The target is a histidine kinase from Chloroflexales, possibly a single domain of it.

Target sequence: MTLHQPVTLIATLGGQPQVVTFALDALLAQGEAISEVYVLHLSFANPRTRQAWQRLQAEFVDDYYAGRRCRLRHVPITRNGNELDDIRNESDAEAAFAAIRDLIVSLKTEGRRLHLCISGGRRMLALLATAVITIFGDFSDRLWHMHTPEATLARVKDGAQMHVNPEDGVRLITVPLNPWGAYFPALRDLAQLTPANLPVYLRQFTAVEDPRCRRVWEQLSPRERDVLRAFAQGLRPDQVAERLSISLSTVNTHKTNILAECRNVWEVPPEETLNYRFIREHFATFIERV

Starting minibinder sequence: GEEERKKLAEELRKESKIVIKIIQKRLENGDDKDIIQRDFSKLFDLIMRQLDAIPEDDLEAFPKLNNIAAHYFLFKMILEKL

The predicted pose of the binder on its target:
């Protein structure tokens, strides 16, 4: 039982204000004693965002929400004193991150338990807010996706309905959160780190699986997959033949079939030549994961 | 499960410390701060492209992209201090 512990809902806001009230209603129904709501938003020069904010404000009269003390605050995302209308580049993202960091660090310093709802507004804003709570949050904090079934969405969108009944199927879904804030002292102690290979680390996080590699792989026979793996590892055709104990003629047949599938999936023009080096260039990282 | 989340959190913590140490090693070896910054700007571009490719309610892909974004911003904050 969490008596008198302050609980804050943070939500990203775009043109769909009902996402915030649906999340707040669901959390209150779960027994969360939410006493304040912060919404993160881009420029009110966008009338959809401004109108969404106004509809949300109407739900909070004199710092009460549905008969409970709960205040609504907002955090415009600014850069150099100007509200951003989008997050288009690294500098915009850094400004947004800093604004969200300042909010979240302040709230955690006050001892608040945080709920973050990422279902509203621009997706980049949700990603930045989640990155902040990952770094600075702790195990008491929760990350949520507010799911609205398609049939219900048609009735409620743009704030046409700010509240729903249980039969409308709106669900608050837990999103996995592993906050580094619980491990913050270990992250600050650089002398405790084991050396790491930055190219390997970045490759794991930056080389998100190319779906075209998966599409090719799924069309190949087991023998063709063995040939693809060998080429992806940098072997020449004669070396592939030796490793797999098959004739060079058989290797070339499998190679031709693999490259035909690659041509189809990458939509390579007929005038462009493909050879086995294409496999090395595009599949080297992929084959480490199969 | 809870055990899998603890293992993932431990692996990500170790990877974060490793990346921080690599940045320090590059600086100690005389690499220009601007070159290091440029290498990490490539990660930001990837984050932007991948965000458009995954649904926001994908409970597997979105958290992984979030962790990459968190590492990027951690690096940016550390690099600004160095």

All structures and binding outcomes here are model predictions, and experiments might show otherwise.

The first design substitutes A to N at position 70 of the binder and is predicted to bind far worse. In the starting sequence, which remains the parent, this helix 3 alanine nestles against target A131, T134, I135 and W180. The variant cannot be placed reliably, perhaps because a larger, polar side chain does not fit this mostly nonpolar site.

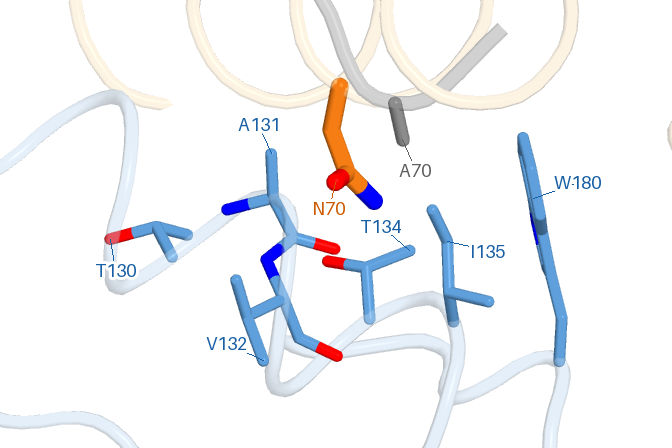
A to N at position 70, overlaid on the parent pose near target A131, T134, I135 and W180, with the old side chain gray, the new one orange and target residues blue. Dashes in these pictures mark polar contacts in a single prediction; the text follows the consensus of the predictions, so the two can differ.

With P to Y at position 63, predicted binding is stronger. Both residues contact target P176, but the pose shifts, bringing binder L59 against target H145 and binder F62 against target A126. Removing a proline from helix 3 may let this stretch settle more closely. This design becomes the parent sequence.

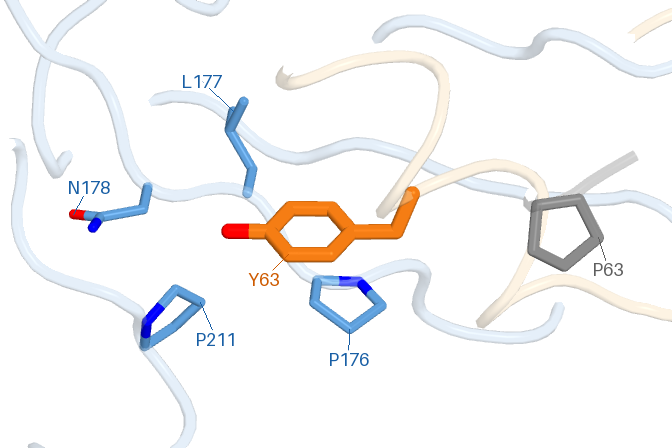
P to Y at position 63 near target P176, with the old binder overlaid on the new pose.

Substituting K to L at position 64 leaves the ranking about the same. Neither side chain at this helix 3 position makes a lasting target contact, so the added hydrophobic surface seems to have no partner. The parent is kept.

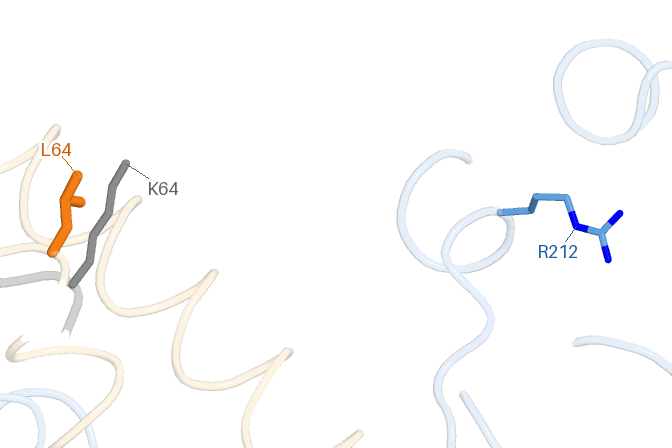
K to L at position 64, shown with target R212.

A design combining E to P at position 60, Y to H at position 72 and F to V at position 73 ranks far lower and is dropped. In the parent, binder E60 has no consistent contact, Y72 hydrogen-bonds to target E90, and F73 lies against target A93, E94, F97 and L128. No dependable binding mode emerges for the variant. Shrinking both aromatic residues or putting proline into helix 3 could be responsible.

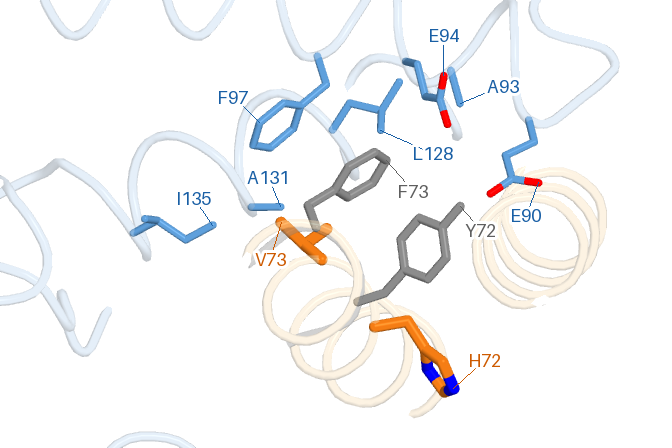
Y to H at position 72 and F to V at position 73, overlaid on the parent pose near target E90, E94, F97 and L128.

Together, E to M at position 28 and L to F at position 74 give much stronger predicted binding. In helix 1, the glutamate had no stable partner, whereas methionine reaches target P199, L202 and R203. In helix 3, phenylalanine keeps the leucine's contacts with target W180, L187 and F205 and adds Y201. Binder L82 also meets target P195. Greater nonpolar burial probably explains the gain, and both substitutions enter the parent sequence.

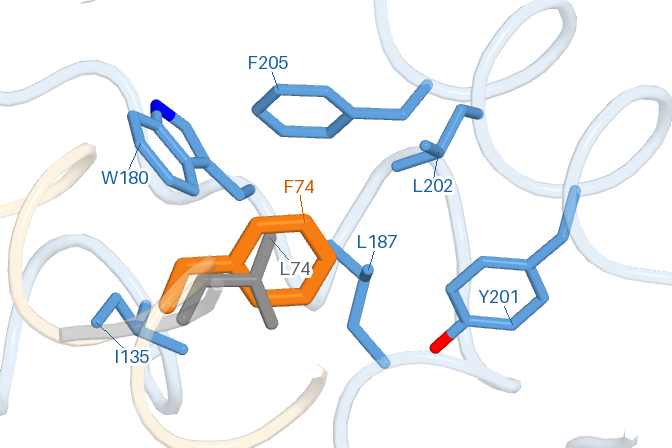
L to F at position 74 among target W180, L187, Y201 and F205.

A to G at position 70 is predicted to bind far worse. Glycine only grazes target A131, I135 and W180, and binder M28, F74 and I78 lose contact with target L202, Y201 and L193, respectively. Removing the methyl group likely leaves a gap and loosens the helix. Given the asparagine result, the site appears closely matched to alanine, which stays.

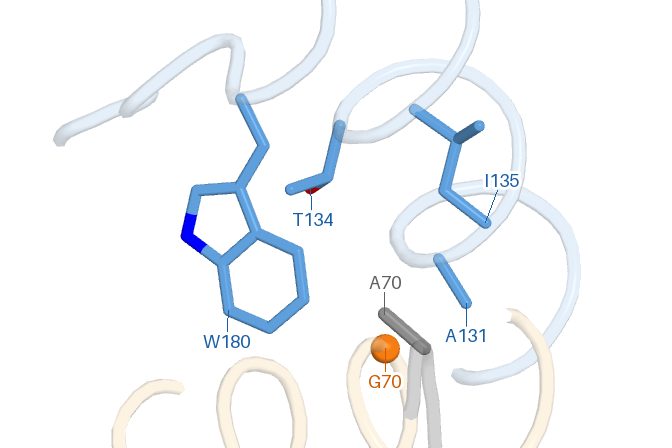
A to G at position 70 beside target A131, T134, I135 and W180.

The design with L to A at position 59 and F to W at position 62 ranks far below the parent. Early in helix 3, L59 normally contacts target H145, I173 and V175, while F62 rests on target I118, A126 and L127. The variant's placement is uncertain. Alanine may underfill one site, or tryptophan crowd the other. Neither is retained.

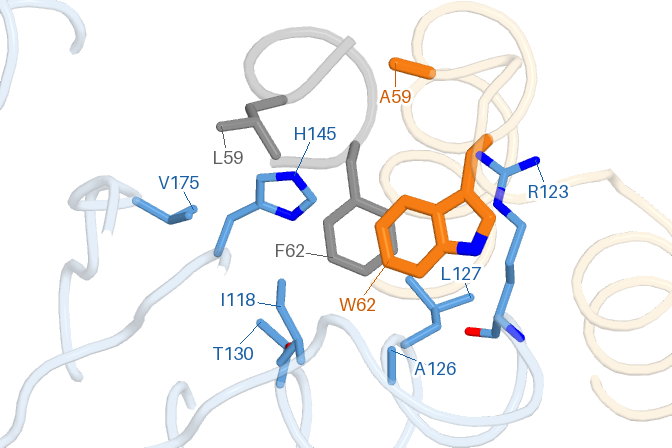
L to A at position 59 and F to W at position 62, overlaid on the parent pose near target I118, L127, H145 and V175.

Predicted binding is essentially unchanged by L to V at position 27 with L to V at position 51. Binder L27 only brushes target L198 and L202, so little is lost there. In helix 2, V51 gives up packing against target R123 and M124 but keeps the backbone hydrogen bond to R123, suggesting that the leucine side chain is dispensable. The parent stands.

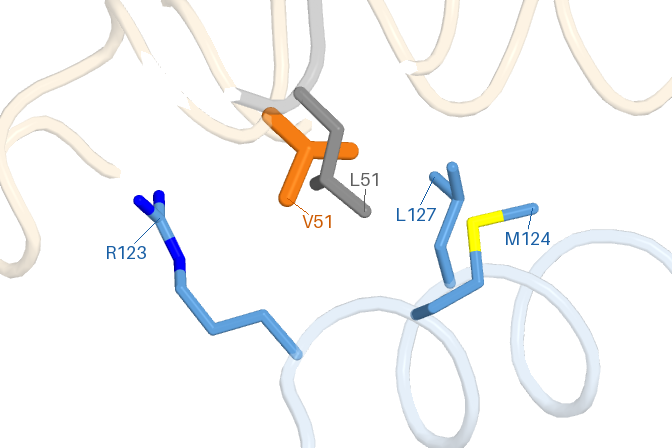
L to V at position 51 near target R123, M124 and L127.

The next design carries P to A at position 55, E to D at position 56 and Y to V at position 63, and it ranks higher. In the loop before helix 3, position 55 stays marginal, while D56 adds a salt bridge to target R123 that the glutamate lacked. Binder V63 only skims target V175 and P176, so an aromatic ring seems unnecessary there. Binder Y72 gains a hydrogen bond to target E94. The new polar contacts may help, although no substitution is isolated. This becomes the parent sequence.

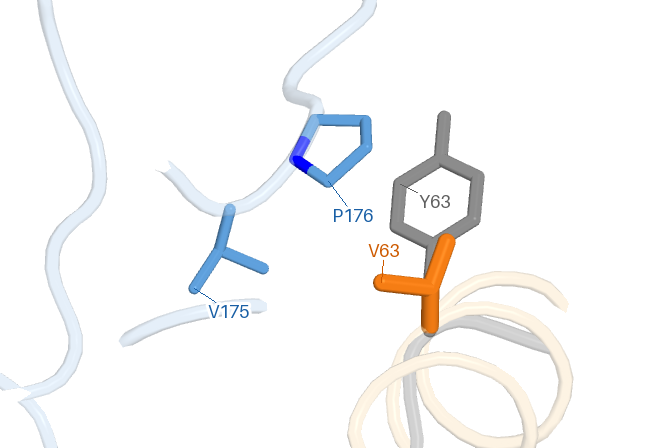
Y to V at position 63 near target V175 and P176, with the old binder overlaid on the new pose.

I to V at position 18 with L to I at position 27 ranks level with the parent, which is kept. Valine loses the isoleucine's contact with target R280 and E281, and position 27 remains at the fringe of target L202. These helix 1 contacts appear to contribute little.

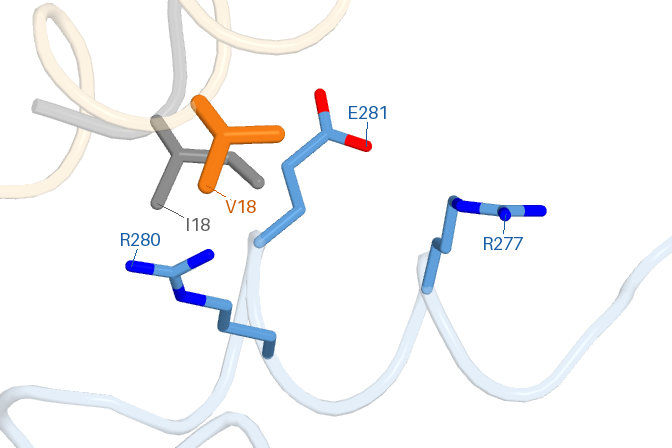
I to V at position 18 near target R277, R280 and E281.

With L to Q at position 51 and F to I at position 73, the binder is predicted to bind worse. Q51 keeps the backbone bond to target R123 and adds a hydrogen bond to the backbone of target M124. I73 contacts target F97, L128 and I135 but leaves A93 and E94, and binder Y72 loses its bond to target E94. A branched side chain may replace the flat ring poorly, though the substitutions are not separated. Both are discarded.

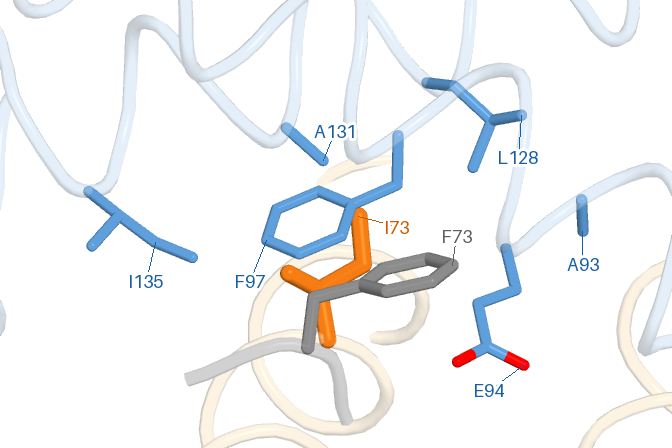
F to I at position 73 among target A93, E94, F97, L128 and I135.

Combining K to R at position 25, I to M at position 47 and F to M at position 73 makes little difference to predicted binding. R25 loses the lysine's salt bridge to target E209, and position 47 still only grazes target L127. M73 holds target A93 and F97 while losing E94 and L128. Flexible methionine may suit this site better than branched residues do. The parent is unchanged.

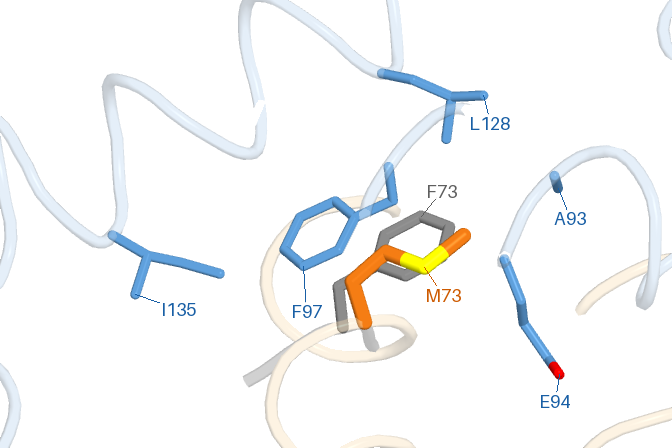
F to M at position 73 among target A93, E94, F97 and L128.

A design with K to Q at position 25, S to A at position 41 and L to K at position 51 ranks about the same and is not adopted. The salt bridge to target E209 disappears, as do hydrogen bonds from binder S41 and Q37 to target E90. These may be worth little in competition with water. K51 reproduces the leucine's contacts with target R123 and M124, presumably through its aliphatic stem.

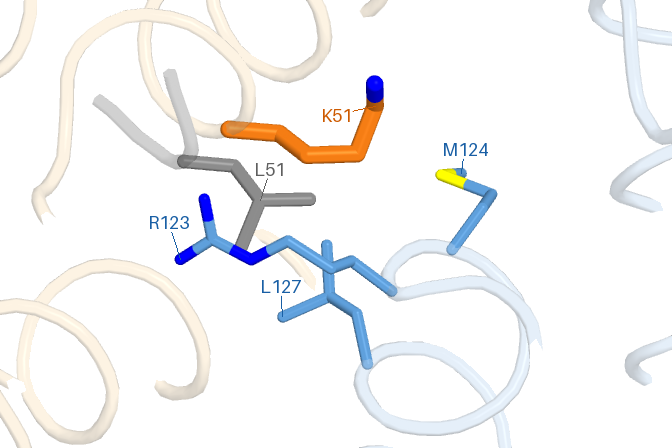
L to K at position 51 near target R123 and M124.

For K to Y at position 25 with L to S at position 51, predicted binding is similar to the parent's. Y25 finds no regular partner, and S51 keeps only the backbone bond to target R123. New contacts from binder I54 and A55 to that arginine may offset the lost packing. The parent is retained.

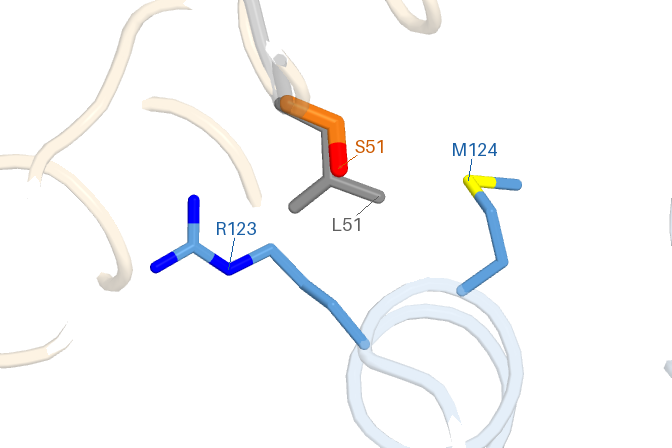
L to S at position 51 near target R123 and M124, with the old binder overlaid on the new pose.

K to G at position 25 with N to E at position 66 produces no clear change in rank. Glycine gives up target E209 and T285. In helix 3, E66 loses the asparagine's hydrogen bond to the backbone of target A131, but lies against T130, A131 and T134 and still bonds to T134, which may suffice. The parent stays.

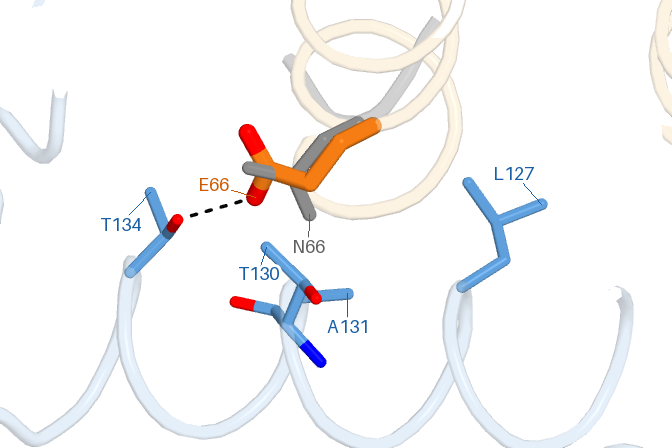
N to E at position 66 near target T130, A131 and T134.

The design with I to A at position 18, D to G at position 56 and F to L at position 74 is predicted to bind about as well as the parent, and does not replace it. A18 loses target R280 and E281, G56 loses the salt bridge to target R123, and L74 contacts target W180, L187 and F205 just as phenylalanine does. Neither that bridge nor the ring appears essential, hinting that M28 supplies much of the earlier gain.

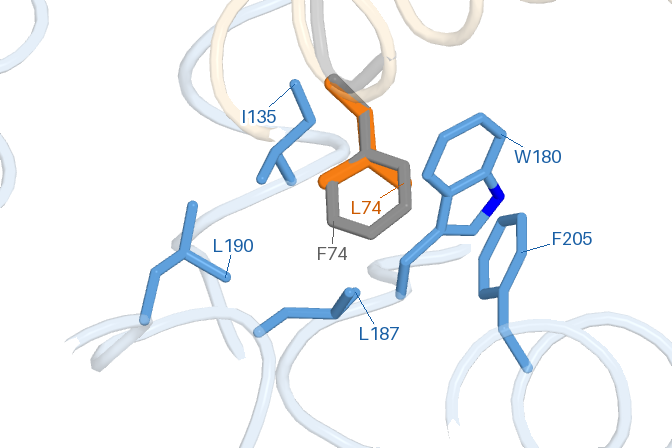
F to L at position 74 among target W180, L187 and F205.

The best design overall ranks far higher than the start and has a confidently predicted interface. It carries E to M at position 28, P to A at position 55, E to D at position 56, P to V at position 63 and L to F at position 74.

Final sequence: GEEERKKLAEELRKESKIVIKIIQKRLMNGDDKDIIQRDFSKLFDLIMRQLDAIADDDLEAFVKLNNIAAHYFFFKMILEKL

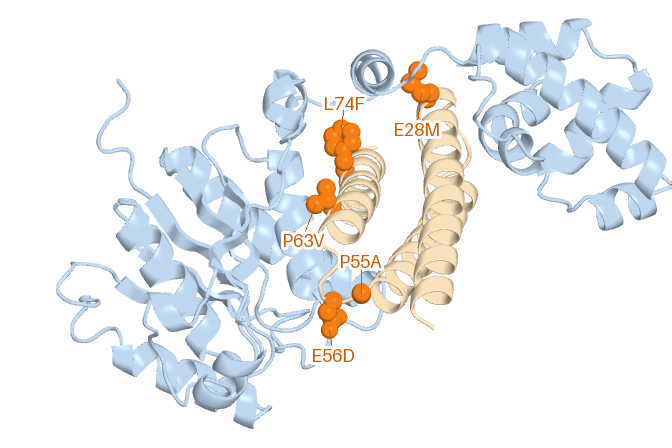
The final complex, with the target pale blue, the binder pale orange and side chains that differ from the start as orange spheres.

The predictions favor an interface carried by a largely nonpolar face of binder helix 3. Position 70 needs alanine against target A131, T134, I135 and W180. Position 73 suits phenylalanine or methionine beside target F97, and position 74 suits phenylalanine or leucine against target W180 and F205. Binder L59 and F62 are best preserved, and methionine at position 28 extends the nonpolar contact to target P199 and L202. Polar partners for target E90, E94 and R123 border this core, while binder positions 18, 25, 27 and 64 are tolerant, as is 51, where the backbone bond persists across varied side chains. The predictions disfavor glycine or asparagine at position 70, proline at 63 and, less certainly, valine or isoleucine at 73.